Fitting a minibinder to an OB-fold domain

The edge of a β-sheet poses a double problem for a binder: exposed backbone groups need hydrogen-bond partners, while the nonpolar side chains beside them need a cover of matching shape. The target here, a ChsH2 C-terminal OB-fold domain-containing protein, presents such a surface, bordered by polar loops. All structures below are computed, and every effect on binding is a prediction drawn from them, not a measurement.

The target sequence is MKKNPNAKLEEDWKDLSGTTVLNLPFPDDWTDEELKRMKPIMIKQPLEQKYYHSYGQDSPWFAAVSNGILLGSKCTHCNFVTANPKLACQECYSTDSTVWTKLPSEGKIHAFTVCHFGAEAFLDQTPFILSLIEFEGVDTLFLTRVIGLDTAEASLDWIGMEVKAKFAKLSQLKPTDVYFVPK

The starting binder, 91 residues long, is GDDYDEDDLVTFDLTFYFKVDGEKRIFHFKETYNYSSPRFYDNFLDDVEEIAKKQFDLSDKQLRNFVRALFFMVFPDWELYWYYNGLIRKH

The two are predicted to dock like this:
């Protein structure tokens, strides 16, 4: 069994302070009514959880992004190409014909939205641009951020605009490590 | 009131630029919802579909693709969003 390379050594755990449960006051001559009226005990316990995540058979996609490469999936049976990892073809339902294929790093804005709502902190700042990118030879669209356009100048003329992939220099092994900018 | 917490409101103000049947279109959507409602997502999706159906002459297939695309763009699961890249077709 291979050791998980992200596992921390025992020394890293010595200061994992948790909630210490101390002796709580308890009445000497309690009654059932007194216990039923007891104030709820509140425990402030910081929870740190070491979560080991595996992308499984999708791992090559993330490794490729870390190396400036976008991978998709191609069915060798029907030639359908998706912009994402796939184990089985969604068109012909073959379960053993799907191979990794390199996607173009340049494409066109097929559709986009400008969002002016109070985004969650993870969705970053507003306004922002989310786009569906189309690639030559790819049958599905690629959802991504587009950076480097002024949202105040958004117009239908942006549909068809040539864009190119950019890859985060310090990979976090997340899908958002890739984004697109005008060419 | 339990159902009247103003802190649970979210306003969507979005403009979706797309092309259907060779024609470039704009879809404006501005609505406010209670995100703690059990019907939050259903109310959003129903409004998007109803408004889009009234504004555009879309086939049932085109409308379904439109609603799906807009939903994933507004509520992306950034941990798994690459899965969605296989679900949205170009026309």
């Amino acid at each position: 069994m291979k050791k998980n390379p992200n596992a921390k050594l025992e020394e890293d755990w010595k200061d994992l302070s948790g909630t210490t449960v101390l002796n709580l006051p308890f009445p000497d001559d309690w009654t059932d009514e007194e216990l039923k009226r007891m104030k709820p005990i509140m425990i402030k316990q910081p929870l740190e959880q070491k979560y080991y995540h595996s992308y499984g058979q999708d791992s090559p996609w993330f490794a490729a992004v870390s190396n400036g490469i976008l991978l998709g999936s191609k069915c060798t049976h029907c030639n359908f190409v998706t912009a994402n990892p796939k184990l089985a073809c969604q068109e012909c339902y073959s379960t053993d014909s799907t191979v990794w294929t390199k996607l173009p790093s340049e494409g066109k804005i097929h559709a986009f939205t400008v969002c002016h709502f109070g985004a969650e902190a993870f969705l970053d700042q507003t306004p922002f641009i989310l786009s569906l990118i189309e690639f030559e030879g790819v049958d599905t669209l690629f959802l991504t951020r587009v950076i480097g356009l002024d949202t105040a100048e958004a117009s239908l003329d942006w549909i068809g605009m040539e864009v190119k992939a950019k890859f985060a220099k310090l990979s976090q092994l997340k899908p958002t490590d890739v984004y697109f900018v005008p060419k | 009131g339990d159902d009247y917490d103003e802190d649970d409101l979210v306003t969507f103000d979005l403009t979706f630029y797309f092309k259907v049947d060779g024609e470039k279109r704009i879809f404006h959507f501005k609505e406010t919802y209670n995100y703690s409602s059990p019907r939050f997502y259903d109310n959003f999706l129903d409004d998007v579909e109803e408004i889009a159906k009234k504004q555009f002459d879309l086939s049932d297939k085109q409308l379904r693709n439109f609603v799906r695309a807009l939903f994933f763009m507004v509520f992306p699961d950034w941990e798994l969003y690459w899965y969605y890249n296989g679900l949205i077709r170009k026309h």

The binder's first strand pairs with the target strand running from Phe112 toward His116, its second and third helices lie against the neighbouring surface, and its tail reaches the loops. Each step mutates the parent, meaning the best design so far.

If we first introduce G86T in the binder's third helix, the prediction is steady binding. Glycine's backbone hydrogen-bonds to target Gln90, whereas threonine only grazes target Leu143. New contacts from the binder's tail may offset the loss, and the parent stays.

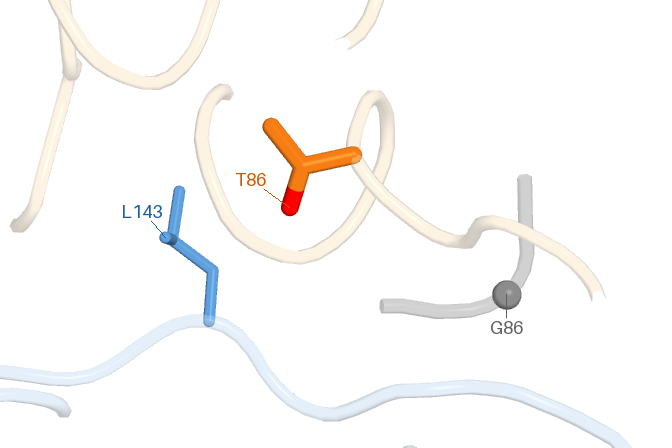
G86T near target Leu143, with the old binder laid onto the new pose; in close-ups the old side chain is gray, the new one orange and the target blue. These views use one predicted model apiece and draw its polar contacts as dashes; the text counts only contacts that most of the models share.

As far as predicted binding goes, K19E with G86S is neutral. Binder position 19, on the first strand, only skims target Ile159 with either charge. Serine keeps the backbone bond to target Gln90 and adds a hydrogen bond to target Lys86, without evident benefit. Neither mutation is kept.

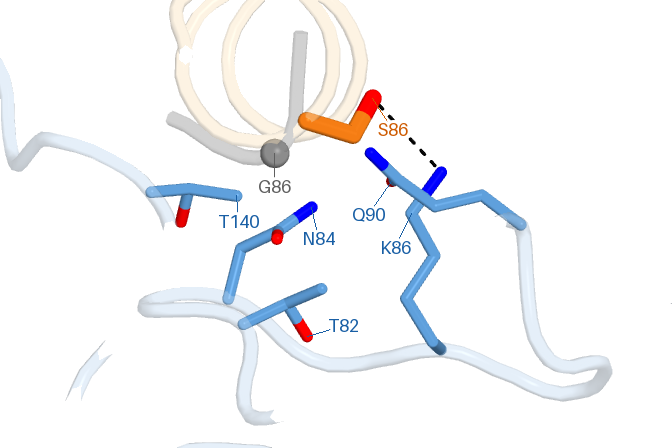
G86S among target Asn84, Lys86 and Gln90.

The K19R, G86P variant looks, in the model, like neither a better nor a worse binder than the parent. Arginine stays as peripheral as lysine, while proline gives up the bond to target Gln90 and rests on target Asn84. That bond appears dispensable, and the parent stands.

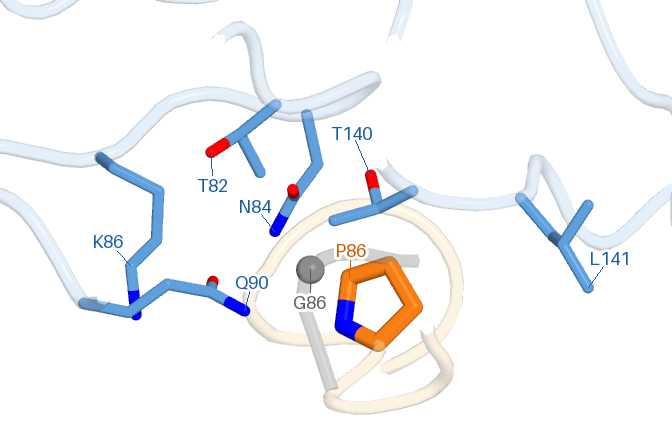
G86P near target Asn84, Lys86 and Gln90.

For binding to the target, E79V with I88K is computed to be inconsequential. Valine loses the third-helix glutamate's faint contact with target Lys174 and Pro175. In the tail, Ile88 lies on target Leu132 and pairs with the Leu141 backbone; lysine instead meets target Phe80 and forms a salt bridge with Glu91. The exchange seems even and is not adopted.

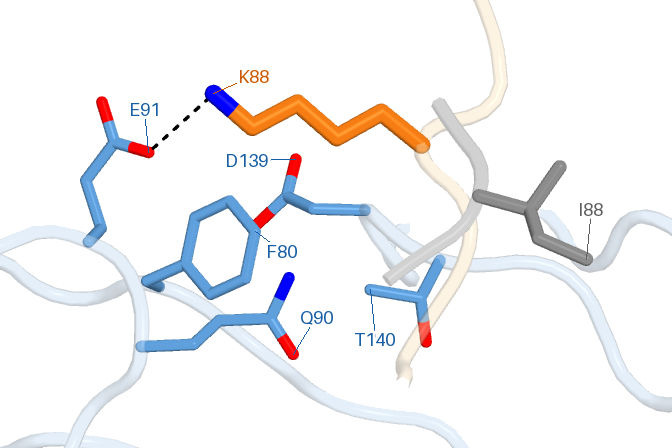
I88K with target Phe80 and Glu91, the old binder laid onto the new pose.

The binder bearing G86H and R89N is expected to engage the target as tightly as the parent does. Histidine leans on target Lys86 and keeps the backbone bond to Gln90. Asparagine trades the tail arginine's contact with target Phe80 and salt bridge to Glu91 for a hydrogen bond to Gln90. The parent is retained.

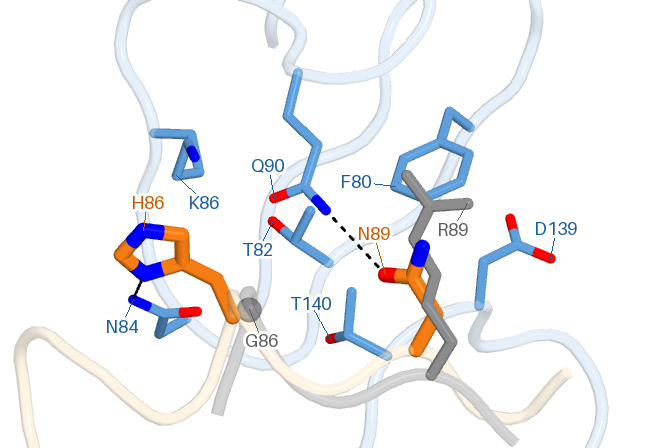
R89N and G86H near target Phe80, Lys86 and Gln90.

The K24L, N85M variant is predicted to lose affinity, and is dropped. In the parent, second-strand Lys24 hydrogen-bonds to the backbone of target Leu156 and Ile159, and third-helix Asn85 to that of target Leu143. The nonpolar replacements cannot supply such side-chain bonds, but the variant has no reliable pose, and neither mutation can be singled out.

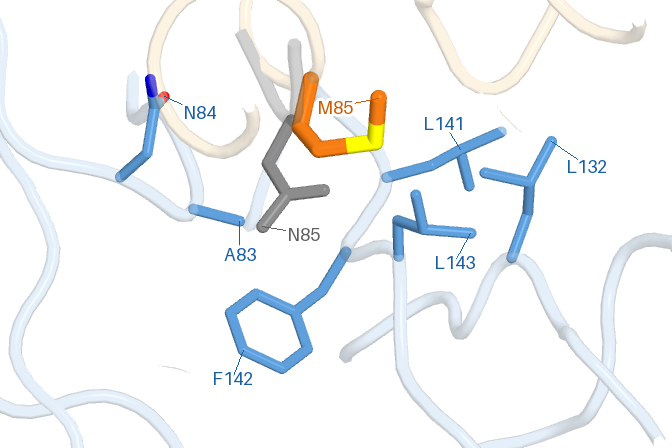
N85M near target Leu141, Phe142 and Leu143.

If we introduce Y17K, we expect much looser binding. Binder Tyr17 pairs with the backbone of target Phe112 and lies against Phe112, Ala154, Ser155 and Leu156. The variant cannot be placed with confidence. Since lysine could make the same backbone bond, the likely cause is the exchange of a broad ring for a flexible, charged chain on a largely nonpolar patch. Tyrosine stays.

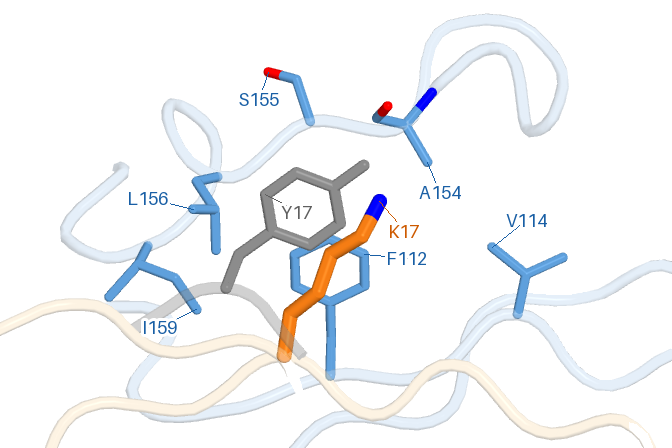
Y17K beside target Phe112, Ala154, Ser155 and Leu156.

As far as modelled binding goes, I26V with K90R is neutral. On the second strand, valine covers target Leu156 as isoleucine does. In the tail, arginine remains against target Glu134 and Leu141 and adds a salt bridge to Glu134, which may be worth little when water competes for both charges. The parent is unchanged.

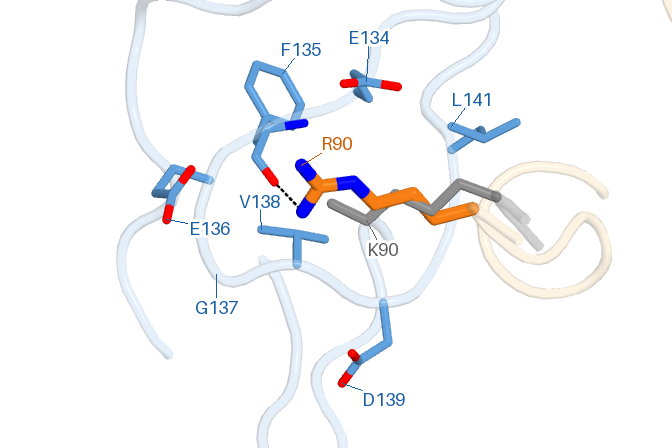
K90R among target Glu134, Phe135, Asp139 and Leu141.

The F12Q, E79A variant looks level with the parent in predicted affinity and is set aside. Glutamine gives up most of the first-strand phenylalanine's contact with target Phe117, and nearby backbone bonds to target Val114 and His116 lapse. Alanine, like valine earlier, makes no lasting contact at position 79. This end of the strand pairing seems forgiving.

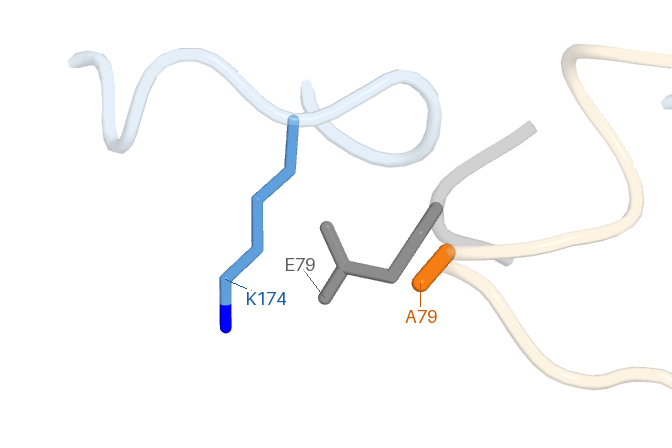
E79A near target Lys174.

For predicted binding, W78L with W82F in the third helix makes no difference. Leucine leaves target Leu130 for Lys174 while staying on Thr176, and phenylalanine keeps tryptophan's contacts with target Trp61, Phe62, Pro85 and Pro175. Smaller nonpolar groups apparently suffice, but without a gain the tryptophans remain.

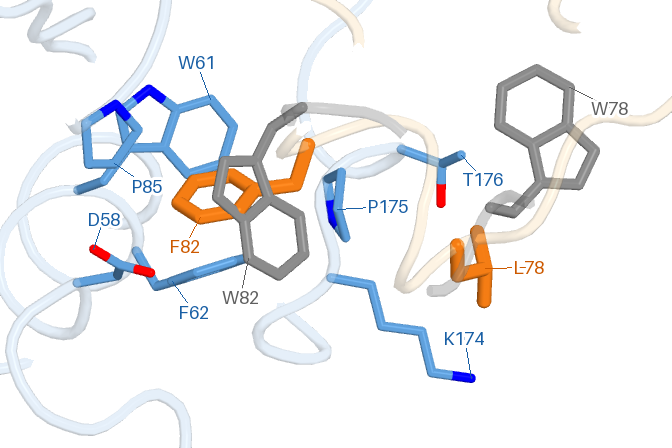
W82F and W78L with target Trp61, Phe62, Pro85, Lys174 and Thr176.

The binder bearing L14A and E79D is predicted to engage the target more tightly than the parent does. First-strand alanine, like leucine, only brushes target Thr113, Val114 and Cys115. Aspartate, though shorter than glutamate, forms a salt bridge with target Lys174. That ion pair is a plausible cause, although the mutations are not tested apart. Both pass into the new parent.

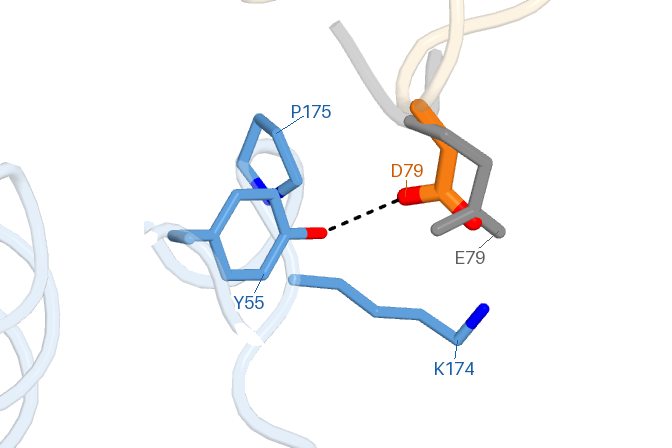
E79D near target Tyr55, Lys174 and Pro175.

The P76G, N85F variant should, by the model, keep the parent's affinity. In the loop before the binder's third helix, glycine loses proline's contact with target Phe122. Phenylalanine forfeits asparagine's hydrogen bond to the target Leu143 backbone but spreads over Ala83, Asn84, Phe142 and Leu143. Packing may substitute for polar bonding here. Neither mutation is carried forward.

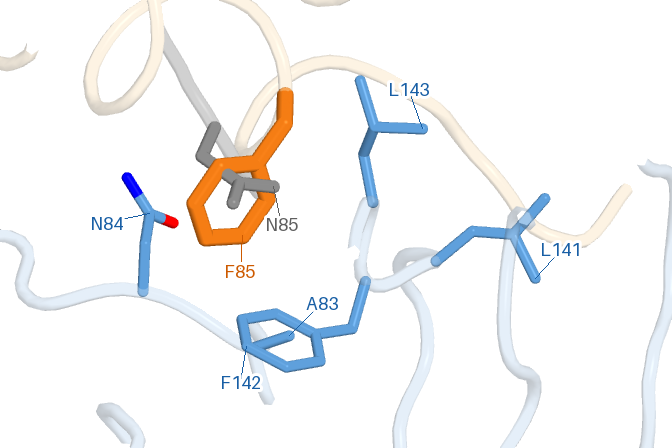
N85F among target Ala83, Asn84, Phe142 and Leu143.

If we introduce P76E alone, the model gives tighter binding. Glutamate also loses target Phe122 and finds no stable partner, so its own contacts do not explain the gain. Elsewhere, binder Phe66 reaches target Leu132 and binder Met73 reaches Thr144, which may reflect a resettling of the second helix. This variant becomes the parent.

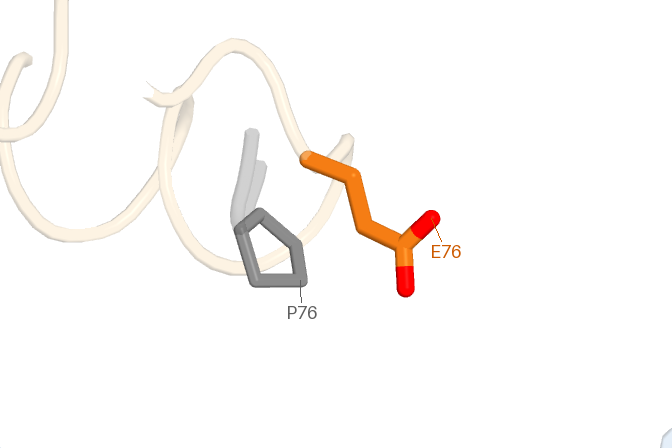
P76E, with the old binder laid onto the new pose and no target residue close enough to draw.

As far as predicted binding goes, A14I is severely detrimental. In the current parent, alanine sits against target Cys115; isoleucine loses that contact and only skims Thr113 and Val114. Leucine was accommodated earlier, so the trouble may be branching next to the backbone more than size alone. Alanine is retained.

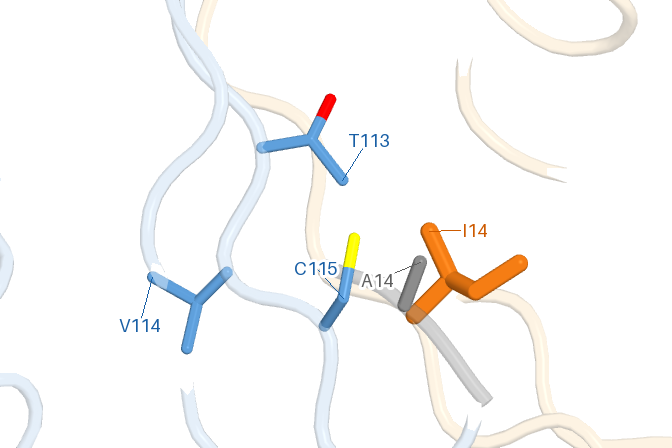
A14I opposite target Thr113, Val114 and Cys115.

The L70A, M73W variant looks like a far better binder than the parent in the model. Both mutations lie in the second helix. Methionine touches target Leu130 and Thr144, whereas tryptophan spans Phe128, Leu130, Arg145 and Thr176. Alanine largely withdraws from leucine's contacts with target Thr113 and Leu130, and binder Phe66 gains target Ala111 and Phe112. The small residue may make room for the large ring, though their contributions cannot be separated. The pair is carried forward.

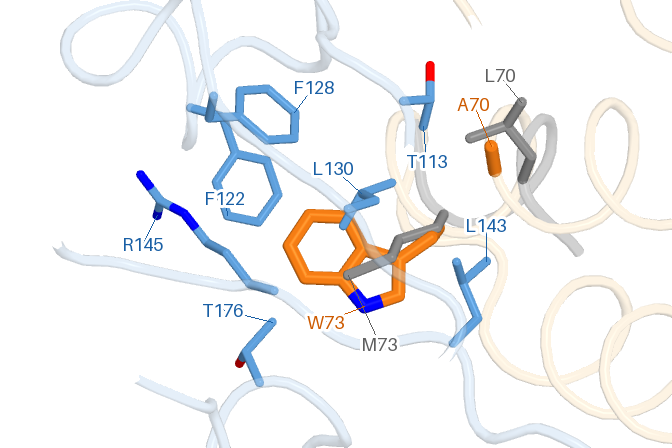
M73W and L70A with target Thr113, Phe128, Leu130, Arg145 and Thr176.

For binding to the target, F66Y with R89K is predicted to be harmful. Lysine preserves arginine's contacts with target Phe80 and Glu91. In the second helix, tyrosine stays on target Ala111, Leu132 and Leu143, but replaces packing on Phe112 and Thr113 with hydrogen bonds, while binder Thr15 loses its bond to Thr113. The hydroxyl may compete with the strand pairing, although lysine cannot be cleared. The parent stays.

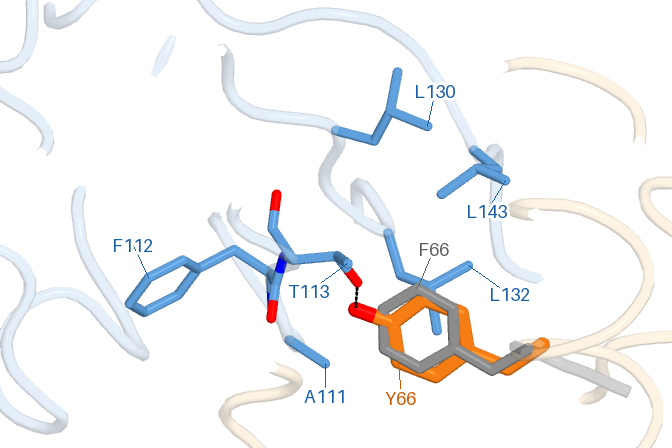
F66Y among target Ala111, Phe112, Thr113, Leu132 and Leu143.

The binder bearing D13E and R89I is expected to engage the target less tightly than the parent does. First-strand glutamate keeps aspartate's backbone pairing and packing with target His116. Isoleucine keeps target Phe80 but cannot form the salt bridge to Glu91. That loss is an uncertain explanation, since R89N shed the same bridge in an earlier variant without penalty. Both mutations are discarded.

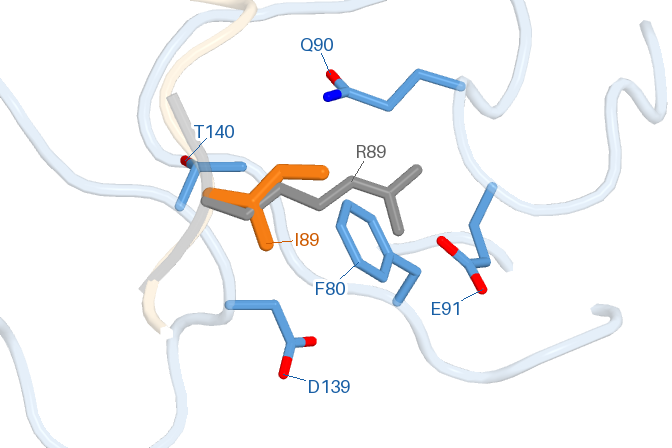
R89I near target Phe80 and Glu91.

The T11V variant is computed to keep the parent's affinity. Early in the first strand, valine rests on target Phe117, which threonine only grazes. The added nonpolar contact is perhaps too peripheral to matter, and the parent stands.

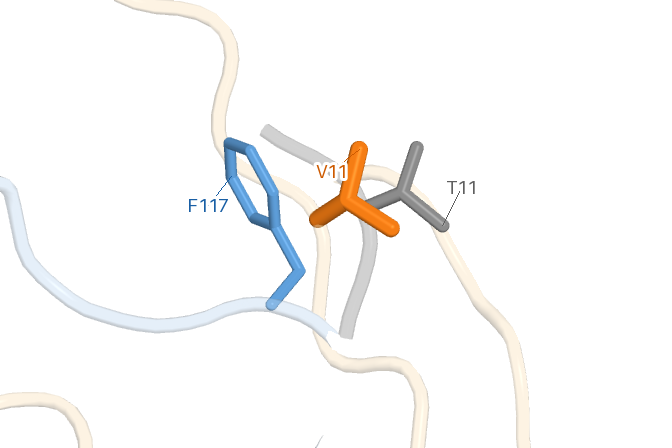
T11V beside target Phe117.

The best design overall carries L14A, L70A, M73W, P76E and E79D. It has a confidently modelled interface and is predicted to bind far better than the starting binder.

Its sequence is GDDYDEDDLVTFDATFYFKVDGEKRIFHFKETYNYSSPRFYDNFLDDVEEIAKKQFDLSDKQLRNFVRAAFFWVFEDWDLYWYYNGLIRKH

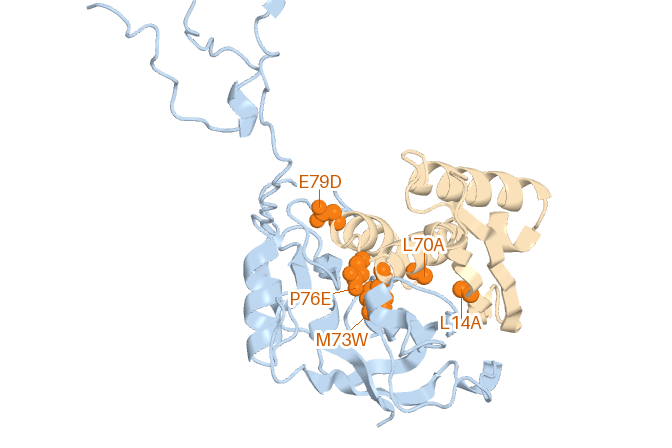
The final complex, with the target pale blue, the binder pale orange and side chains that differ from the start as orange spheres.

For this target, the predictions favor a paired strand supported by aromatic side chains. Binder residues 13 to 17 run along target Phe112 to His116, with a small side chain at 14 and an aromatic ring at 17 covering target Phe112 and Leu156. The second helix does best with phenylalanine at 66, and with alanine at 70 accompanying tryptophan at 73, which lies across target Phe128, Leu130 and Arg145. Glutamate is favored at 76 for unclear reasons, and aspartate at 79 is favored together with Ala14, possibly through target Lys174. Binder positions 78 and 82 accept smaller nonpolar groups, and 19 and 86 tolerate varied chemistry.

The predictions argue most clearly against lysine at binder position 17 and isoleucine at 14. With less certainty, because the mutations come in pairs, they also disfavor a hydroxyl on the ring at 66, a nonpolar residue at 89, and making 24 and 85 nonpolar together. Extra hydrogen bonds or salt bridges around the binder's tail bring no predicted gain.